Engineer: What stands out at this site is an aspartate in a loop, a negative charge beside a surface otherwise rich in phenylalanine, proline, isoleucine and tyrosine. The target is a PIN domain-containing protein from Bacteroidota, and the binder is a 68-residue minibinder.
Target sequence: MYLEYFQSKVTQSKFKKKCAMSGIDFLADTNFLIFTSQKNPIVEPFLDYNIGISFISEMELLGVFSISKNQKNSMQSIINECFVIEMSAEIKKKAIQIKQKHKLKLPDSIIAATAILYNLPFITSHTDFKNIKDLNLIFIEQ
Starting binder sequence: MSDELKVYPLKALLDALNNARTKQMVLGHKRLFDKFVERNPSDDPEVLKEVKKIEDKIAELEEKFKDQ

This is the structural model for those sequences.
């Protein structure tokens, strides 16, 4: 009984994640969420969407040296409004290919690979992404 | 959202469409555009001008990439 209940819960969670992937409108980078936390008007038109982020962005936002309790709680609340996309073998393979062709740091290569593999528009202010041909880029700037 | 604030994201979407290289890229931008227009209706001439530019560009790209 408890094992069936537990496996039913795991299956239901996996099904929700699959449905959420089909409902994601765009992938945002780490700086997009920083702008959100600062209430920067540059991101305001994009907040009424189903926003995906890479697990890399979650790590970058929460993994700040000496992060304050208030900053952590505020950022966690914003992250909880997003769909976090985890690493996969396919993302890793694509990120390696991107790094072989482009001067991107490893975190950015994983984020770009995620957007490409899921065919998501990618909203960023970071100019280093402009040269990646397979990336469906929406560039925003102040 | 004020009509002035609507012009900025529409220009960003048009720029993204100008760089779209595949049918799937156009589809992604079109879905964002359609939701934006549905949620931010406007009679402002500057907003309508940008909306028309995007509609025309999508039609052009859909024809260009129809065989992909």

Analyst: That aspartate is target Asp25. In the starting model, binder Lys35 forms a salt bridge with it, and binder Leu32 lies against Asp25, Phe26, Tyr49 and Pro121. Binder helix 1 covers target Ile42, Pro45, Phe46, Ile138 and Ile140, while helix 2 runs past Asn136 towards Asp48. Structures and binding effects alike come from a structure prediction model's judgement of the interface. Nothing here is measured, so real binding is unknown.

Engineer: The first design carries Q24R, K35M and R39G, all on binder helix 2. Is it predicted to hold on to the target more tightly than the incumbent, the starting binder?

Analyst: Seemingly not; its predicted grip loosens greatly, and the incumbent stays. There, Lys35 pairs with target Asp25 and touches Tyr49, Arg39 hydrogen-bonds to the backbone of Asp48, and Gln24 only grazes Asn119 and Asn136. The model finds no dependable placement for the variant, so its new contacts can't be read. Perhaps uncharged Met35 and Gly39 answer the two aspartates poorly, but the mutations came together and none can be blamed alone.

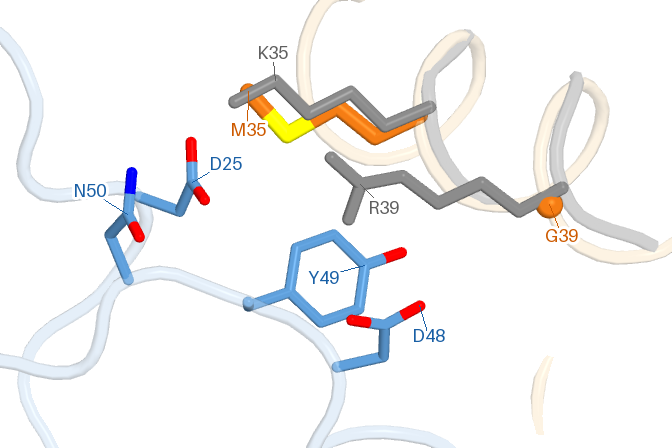
Close-up of K35M and R39G laid onto the earlier design's pose, with old side chains gray, new ones orange, and target Asp25, Asp48, Tyr49 and Asn50 blue. In every panel, a dashed line is a polar contact in that particular model; a bond that most other predictions lack is treated as absent in the text.

Engineer: Next come A12I and A16L on helix 1, with M25F on helix 2. Is this variant worth synthesizing if my goal is tighter binding?

Analyst: No, it is predicted to bind far worse, so the incumbent is unchanged. Its Ala12 lightly brushes target Ile138 and Phe139, and Ala16 rests against Ile138. Met25 lies over Asp134 and Asn136, and its backbone hydrogen-bonds to Asn136. With the mutations, the model can't settle the binder on the site. Extra bulk at position 16 may crowd Ile138, but the combined result doesn't show which change matters.

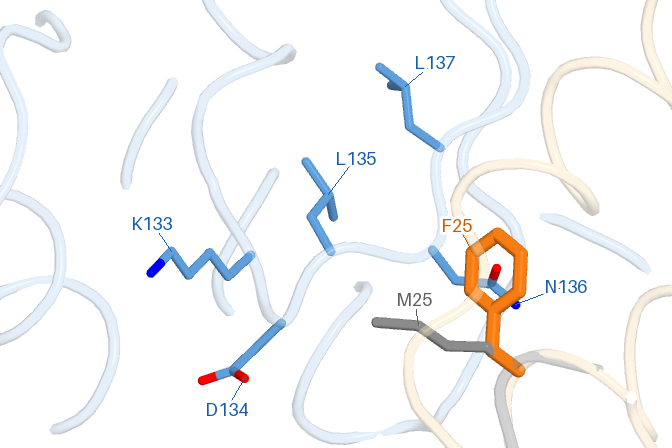
Close-up of M25F laid onto the earlier design's pose, with target Lys133, Asp134, Leu135, Asn136 and Leu137.

Engineer: This design combines M1F at the binder's start, R21A in the loop between helices, and L32Y and R39Y on helix 2. Is it predicted to be worse at binding than the incumbent?

Analyst: Yes, far worse by prediction, and nothing carries forward. In the incumbent, Met1 sits on target Pro45, Arg21 lies along Lys133 despite their like charges, and Leu32 fills the space by Asp25, Phe26, Tyr49 and Pro121. Arg39 reaches the backbone of Asp48. The variant has no trustworthy pose. Losing Arg39's positive charge near Asp48 may contribute, though the four changes can't be separated.

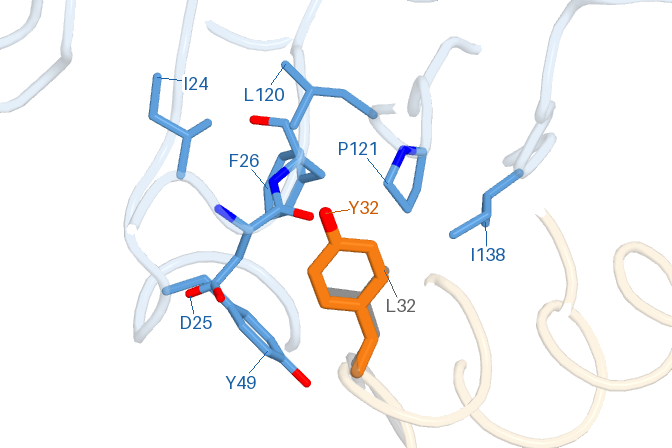
Close-up of L32Y laid onto the earlier design's pose, with target Ile24, Asp25, Phe26, Tyr49, Leu120, Pro121 and Ile138.

Engineer: Here there is a single mutation, R31N, on helix 2. Does the predicted binding retain, exceed or fall short of the incumbent's?

Analyst: It exceeds it by prediction, and R31N carries forward. Arg31 has no lasting contact with the target, whereas Asn31 hydrogen-bonds to target Asp25. A short polar side chain probably suits this spot beside the aspartate. Since nothing else changes, the predicted gain belongs to this mutation.

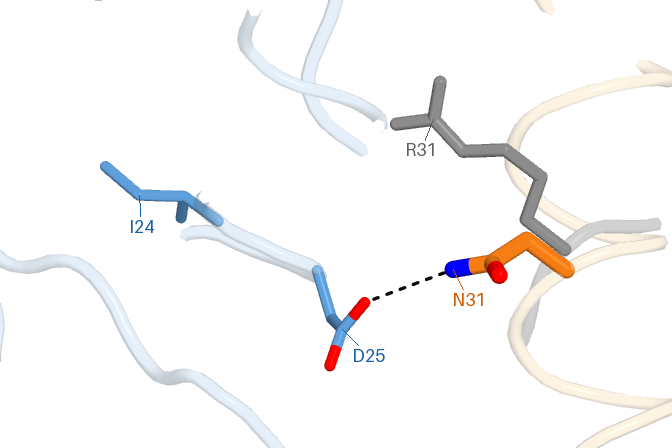
Close-up of R31N with target Ile24 and Asp25.

Engineer: On top of Asn31, the next design has M1F, P9D, A12L and L32A. Is it predicted to grip the target more tightly?

Analyst: Seemingly not; the predicted grip is far looser, and the incumbent remains. Pro9 had rested on target Pro45 and Phe46, Met1 on Pro45, and Leu32 on the patch around Phe26 and Tyr49, with Ala12 only near Ile138 and Phe139. No reliable placement emerges for the variant. Asp9 would set a charge against a greasy surface, a plausible part of the trouble, but the others changed too.

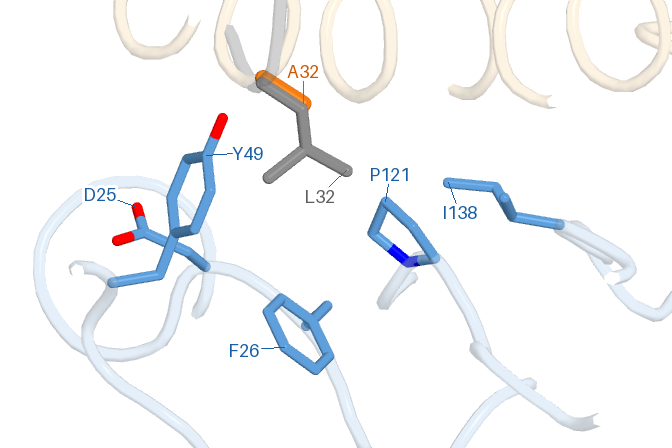
Close-up of L32A laid onto the earlier design's pose, with target Asp25, Phe26, Tyr49, Pro121 and Ile138.

Engineer: M25S, G28I and H29Y all fall on helix 2. Is this variant worth synthesizing for tighter binding?

Analyst: No, the model expects it to bind far worse, so the incumbent stays. This time the contacts are readable. Ser25 keeps a hydrogen bond to target Asn136 but gives up Met25's coverage of Asp134. Ile28 gains Asn119 and Pro121, which Gly28 hardly reached. Tyr29 still covers Asn136 and Ile138, but trades His29's hydrogen bond to Asn136 for one to the backbone of Leu137. Elsewhere, Arg21 leaves Lys133, Gln24 leaves Asn119, and Asn31 loses its bond to Asp25. The losses may outweigh the gains, with no single culprit.

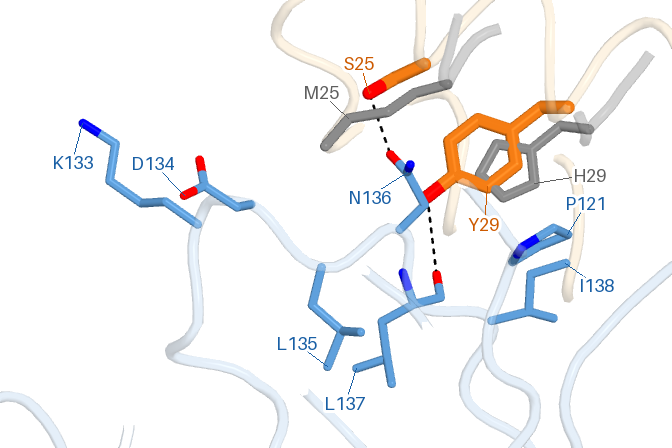
Close-up of H29Y and M25S with target Pro121, Lys133, Asp134, Leu135, Asn136, Leu137 and Ile138.

Engineer: Now L5W and Y8F on helix 1 join G28M and R39D on helix 2. Is the result predicted to be worse than the incumbent?

Analyst: Yes, far worse by prediction, and it is set aside. Leu5 had grazed target Glu44 and Pro45, Tyr8 had covered Ile42 and Ile140, and Gly28 had come near Pro121. Arg39 had held Asp48 through a salt bridge and a hydrogen bond to its backbone. The variant yields no dependable pose. Asp39 would place like charges together at Asp48, a likely handicap, though not one isolated here.

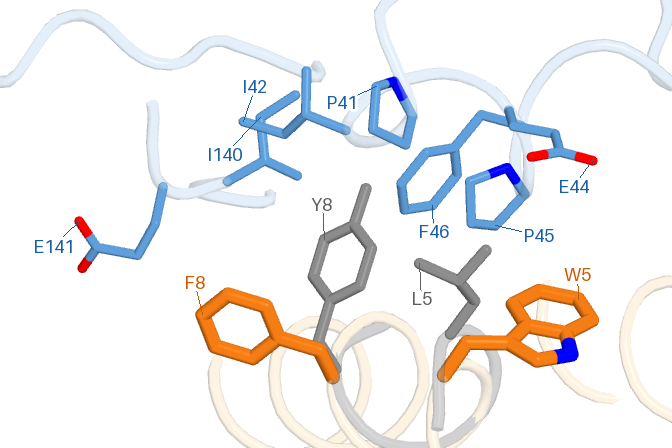
Close-up of Y8F and L5W laid onto the earlier design's pose, with target Pro41, Ile42, Glu44, Pro45, Phe46, Ile140 and Glu141.

Engineer: R21E stands alone in this design, in the loop facing target Lys133. Does its predicted binding retain, exceed or fall short of the incumbent's?

Analyst: It falls far short by prediction, so Arg21 stays. Arg21 lies against Lys133 even though both are positive. Glutamate would seem the better electrical match, yet the model loses its confident placement of the binder. The contacts don't explain that.

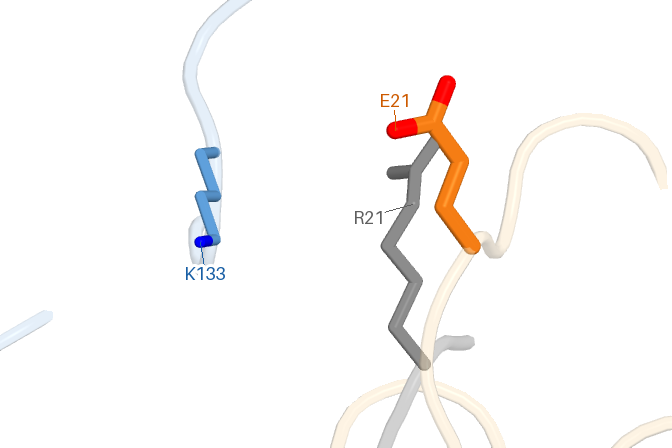
Close-up of R21E with target Lys133.

Engineer: L5F and Y8F on helix 1 come with M25I on helix 2. Is a tighter hold predicted?

Analyst: Seemingly not; the predicted hold is much weaker, and the incumbent keeps its place. Tyr8 covers target Ile42 and Ile140, Leu5 skims Glu44 and Pro45, and Met25 spans Asp134 and Asn136 with a backbone hydrogen bond to Asn136. None of this can be traced in the variant, whose position is unresolved. The contacts don't say which substitution does the damage.

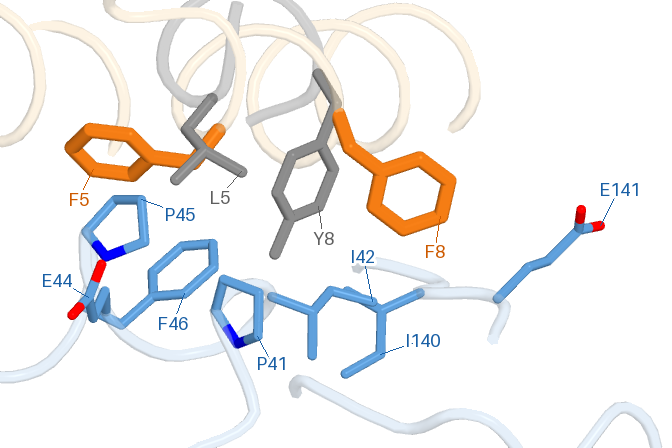
Close-up of Y8F and L5F with target Pro41, Ile42, Glu44, Pro45, Phe46, Ile140 and Glu141.

Engineer: This one brings together A12L on helix 1, R21E in the loop and H29L on helix 2. Is it worth synthesizing if I want tighter binding?

Analyst: Yes, likely worth it: binding is predicted to be better, and all three mutations carry forward. Leu12 now rests on target Phe46, where Ala12 had only brushed Ile138 and Phe139. Leu29 gives up His29's hydrogen bond to Asn136 but keeps Asn136 and Ile138 covered and adds Pro121. Glu21 has no lasting contact, and Tyr8 lets go of Ile140. The added greasy contact probably helps, but the gain belongs to the set. R21E evidently depends on its company, since alone it was predicted to do badly.

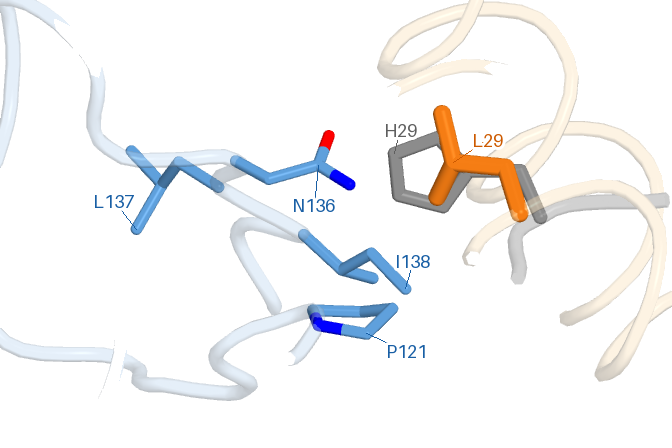
Close-up of H29L with target Pro121, Asn136, Leu137 and Ile138.

Engineer: From that new incumbent, P9Q sits on helix 1, with L29I and R39Y on helix 2. Is the variant predicted to be worse?

Analyst: Yes, far worse by prediction, and the incumbent holds. Pro9 rests on target Pro45, Leu29 on Pro121, Asn136 and Ile138, and Arg39 is tied to Asp48. The variant's pose is too uncertain to read. Polar Gln9 may suit Pro45 poorly, and Tyr39 lacks the charge for Asp48, but their shares remain unknown.

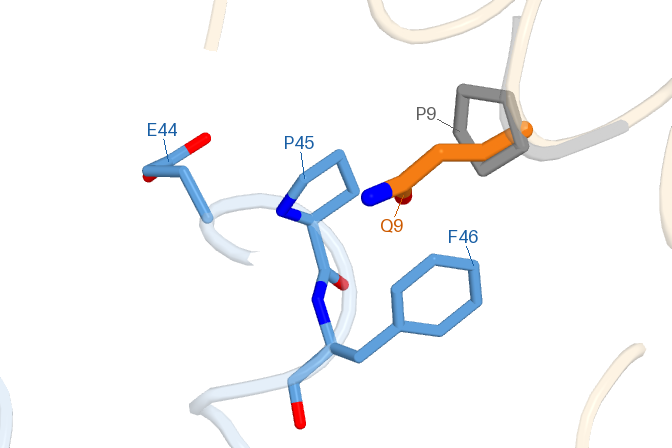
Close-up of P9Q laid onto the earlier design's pose, with target Glu44, Pro45 and Phe46.

Engineer: L12Q on helix 1 meets L29V, L32M and R39Y on helix 2. Does the predicted binding retain, exceed or fall short of the incumbent's?

Analyst: It falls far short by prediction, and nothing is kept. Leu12 had covered target Phe46, Leu29 had lain along Pro121 and Ile138, and Leu32 had bridged Asp25, Phe26, Tyr49 and Pro121, while Arg39 paired with Asp48. The model offers no firm placement afterwards. Polar Gln12 facing Phe46 is one plausible weakness among several untested ones.

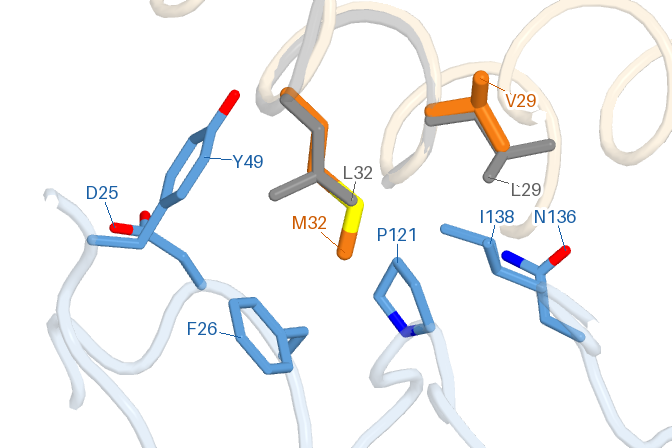
Close-up of L32M and L29V laid onto the earlier design's pose, with target Asp25, Phe26, Tyr49, Pro121, Asn136 and Ile138.

Engineer: The next design has D3E, Y8R and P9F on helix 1, plus G28N on helix 2. Is it predicted to hold the target more tightly?

Analyst: Seemingly yes; the predicted grip is better, and all four mutations carry forward. Phe9 covers target Pro45, Phe46 and Tyr49, where Pro9 had only Pro45. Asn28 hydrogen-bonds to the backbone of Asn119 and rests on Pro121. Arg8 gives up Tyr8's contact with Pro45 and merely skims Ile42 and Glu141, while residue 3 makes no lasting contact either way. Met1 gains Glu44, and Leu5 gains Pro41 and Glu44. Against that, Leu32 leaves Phe26, and Lys35 keeps only its salt bridge to Asp25. The broad aromatic at position 9 probably helps, but the set shares the credit.

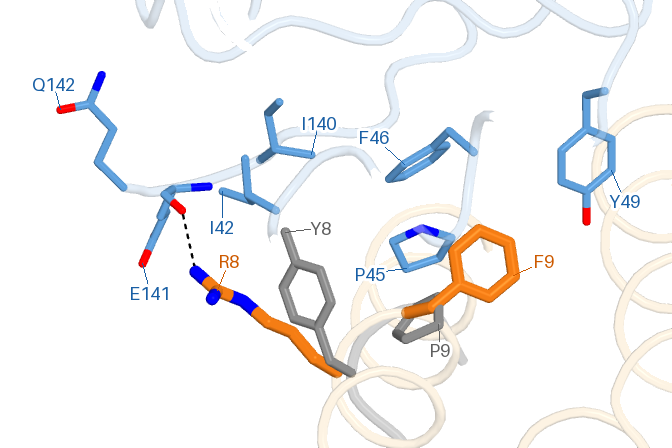
Close-up of P9F and Y8R with target Ile42, Pro45, Phe46, Tyr49, Ile140, Glu141 and Gln142.

Engineer: F9L and L12V on helix 1 now accompany M25W and L29M on helix 2. Is this worth synthesizing for tighter binding?

Analyst: No, binding is predicted to be far worse, so the incumbent remains. Leu9 keeps target Pro45 and Phe46 but loses Tyr49. Val12 swaps Phe46 and Ile140 for Ile138, and Met29 drops Pro121. Trp25 adds Leu135, yet the backbone hydrogen bond to Asn136 disappears. Met1 also leaves Glu44, while binder Phe36 gains a backbone hydrogen bond to Tyr49. Smaller side chains at 9 and 12 may cover the greasy patch less well, though the effects are pooled.

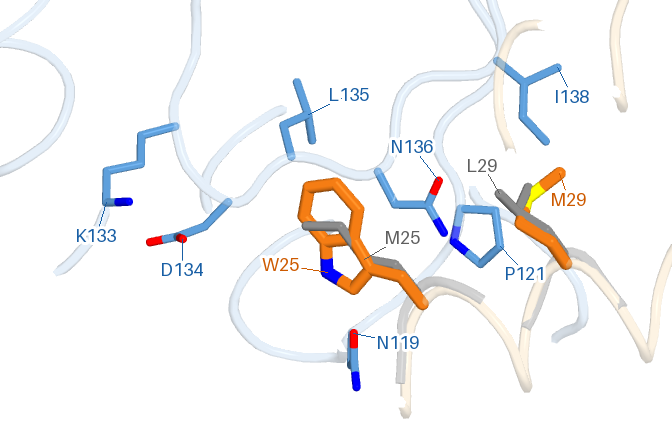
Close-up of M25W and L29M with target Asn119, Pro121, Lys133, Asp134, Leu135, Asn136 and Ile138.

Engineer: Here M1R sits at the binder's start, with L32F and R39Y on helix 2. Is it predicted to be worse than the incumbent?

Analyst: Yes, worse by prediction, though not drastically, and it is not adopted. Phe32 touches more of the target than Leu32 did, adding Phe26, Phe46, Ile123 and Ile138 while giving up Asp25. Arg1 keeps Glu44 but loses Pro45. Tyr39 lies on Asp48 and Tyr49, without Arg39's salt bridge or hydrogen bond. Leu5 and Phe9 also shift their contacts. Losing the charge pairing at Asp48 may offset the new greasy contact, but that is only an inference.

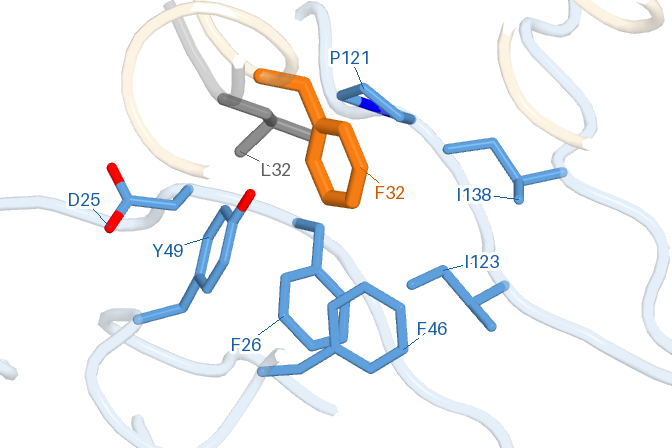
Close-up of L32F with target Asp25, Phe26, Phe46, Tyr49, Pro121, Ile123 and Ile138.

Engineer: E21L in the loop is paired with L32A and R39K on helix 2. Does the predicted binding retain, exceed or fall short of the incumbent's?

Analyst: It roughly retains it by prediction, so the incumbent stays. Leu21 settles on target Lys133, which Glu21 only grazed. Ala32 loses Asp25 and Pro121 but touches Phe26 and keeps the backbone hydrogen bond to Tyr49. Lys39 still lies on Asp48, without the salt bridge or hydrogen bond. Small shifts at Leu5, Leu12 and Leu13 accompany this. Gains and losses may cancel, so no single swap is shown to be neutral.

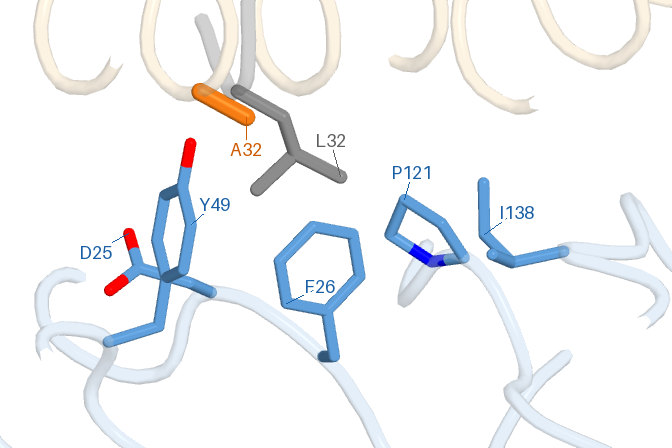
Close-up of L32A with target Asp25, Phe26, Tyr49, Pro121 and Ile138.

Engineer: F9K on helix 1, E21D in the loop and L29I on helix 2 make up this variant. Is a tighter hold predicted?

Analyst: Seemingly not; the predicted hold is far weaker, and the incumbent stands. Phe9 covers target Pro45, Phe46 and Tyr49, Leu29 covers Pro121, Asn136 and Ile138, and Glu21 scarcely meets Lys133. The variant can't be placed with confidence. A charged Lys9 probably suits that greasy surface badly, although three changes are in play.

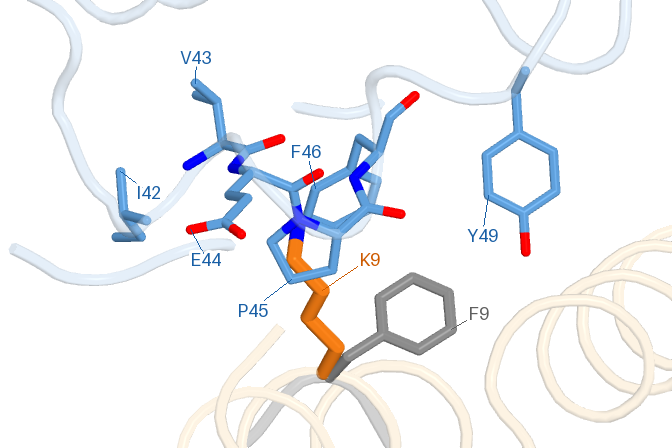
Close-up of F9K laid onto the earlier design's pose, with target Ile42, Val43, Glu44, Pro45, Phe46 and Tyr49.

Engineer: E21D now appears alone. Is it worth synthesizing if tighter binding is the goal?

Analyst: Probably not; predicted binding looks unchanged, so Glu21 stays. Asp21 loses even the faint touch on target Lys133, which seems to matter little. The two residues share a charge and differ mainly in length. The model also drops the salt bridge between Arg39 and Asp48, with no matching fall in predicted binding.

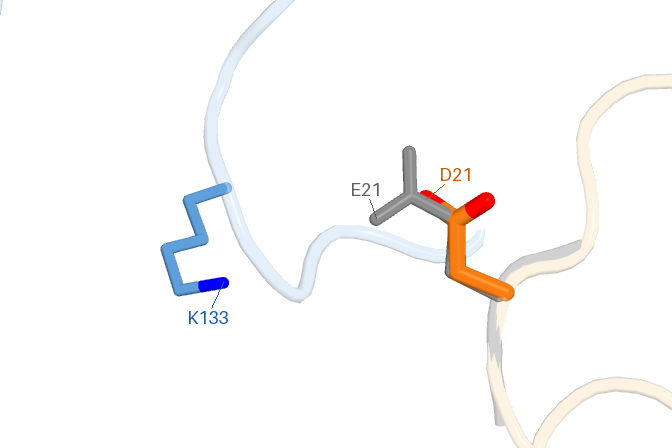
Close-up of E21D with target Lys133.

Engineer: This variant has R8M and L12N on helix 1, E21Y in the loop and K35W on helix 2. Is it predicted to be worse than the incumbent?

Analyst: Yes, far worse by prediction, and none of it is kept. Lys35 pairs with target Asp25 and rests on Tyr49, Leu12 covers Phe46 and Ile140, and Arg8 and Glu21 make only faint contacts. The variant has no dependable pose. Trp35 can't supply the positive charge for Asp25, a plausible cause alongside polar Asn12, but the set doesn't separate them.

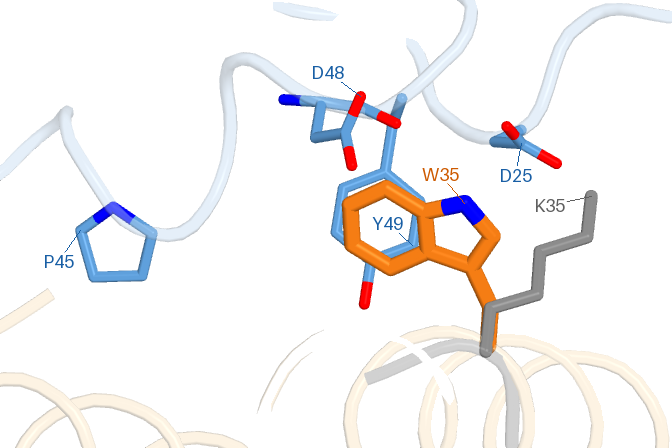
Close-up of K35W laid onto the earlier design's pose, with target Asp25, Pro45, Asp48 and Tyr49.

Engineer: Which design is the overall best, and how does it compare with the start?

Analyst: It is the one that added D3E, Y8R, P9F and G28N to R31N, A12L, R21E and H29L. It is predicted to bind far better than the starting binder, with a confidently modelled interface.
Final binder sequence: MSEELKVRFLKLLLDALNNAETKQMVLNLKNLFDKFVERNPSDDPEVLKEVKKIEDKIAELEEKFKDQ

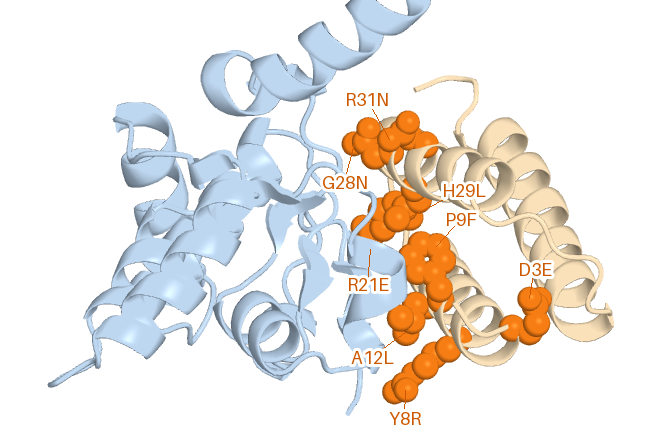
The whole final complex, with the target pale blue, the binder pale orange, and side chains that differ from the start shown as orange spheres.

Engineer: What does this target want from a binder?

Analyst: The predictions favor greasy side chains on helix 1: Phe9 over target Pro45, Phe46 and Tyr49, and Leu12 over Phe46 and Ile140. Asp, Gln, Lys and the smaller Leu at position 9 all appear in designs predicted to be far worse, as do Gln, Asn and Val at 12, though always with other changes. Leu12 itself failed in one early set, so context counts.

On helix 2, they favor Leu29 against Pro121 and Ile138, and Met25 beside Asp134 and Asn136. Every replacement tried for either came in a losing set. Leu32 is less strict: alanine there was tolerated in one set but not in another.

Near the acids, Asn31 has the clearest support, because its predicted gain was isolated. Lys35 for Asp25 and a positive residue at 39 near Asp48 look sensible. Avoid neutral replacements at 35, and avoid Asp, Gly or Tyr at 39, remembering that those warnings come from combined changes. Asn28 is a reasonable polar partner for the backbone of Asn119. At position 21, Glu and Asp look interchangeable in the final design, but R21E alone undid the earlier one, so judge that loop in its full context.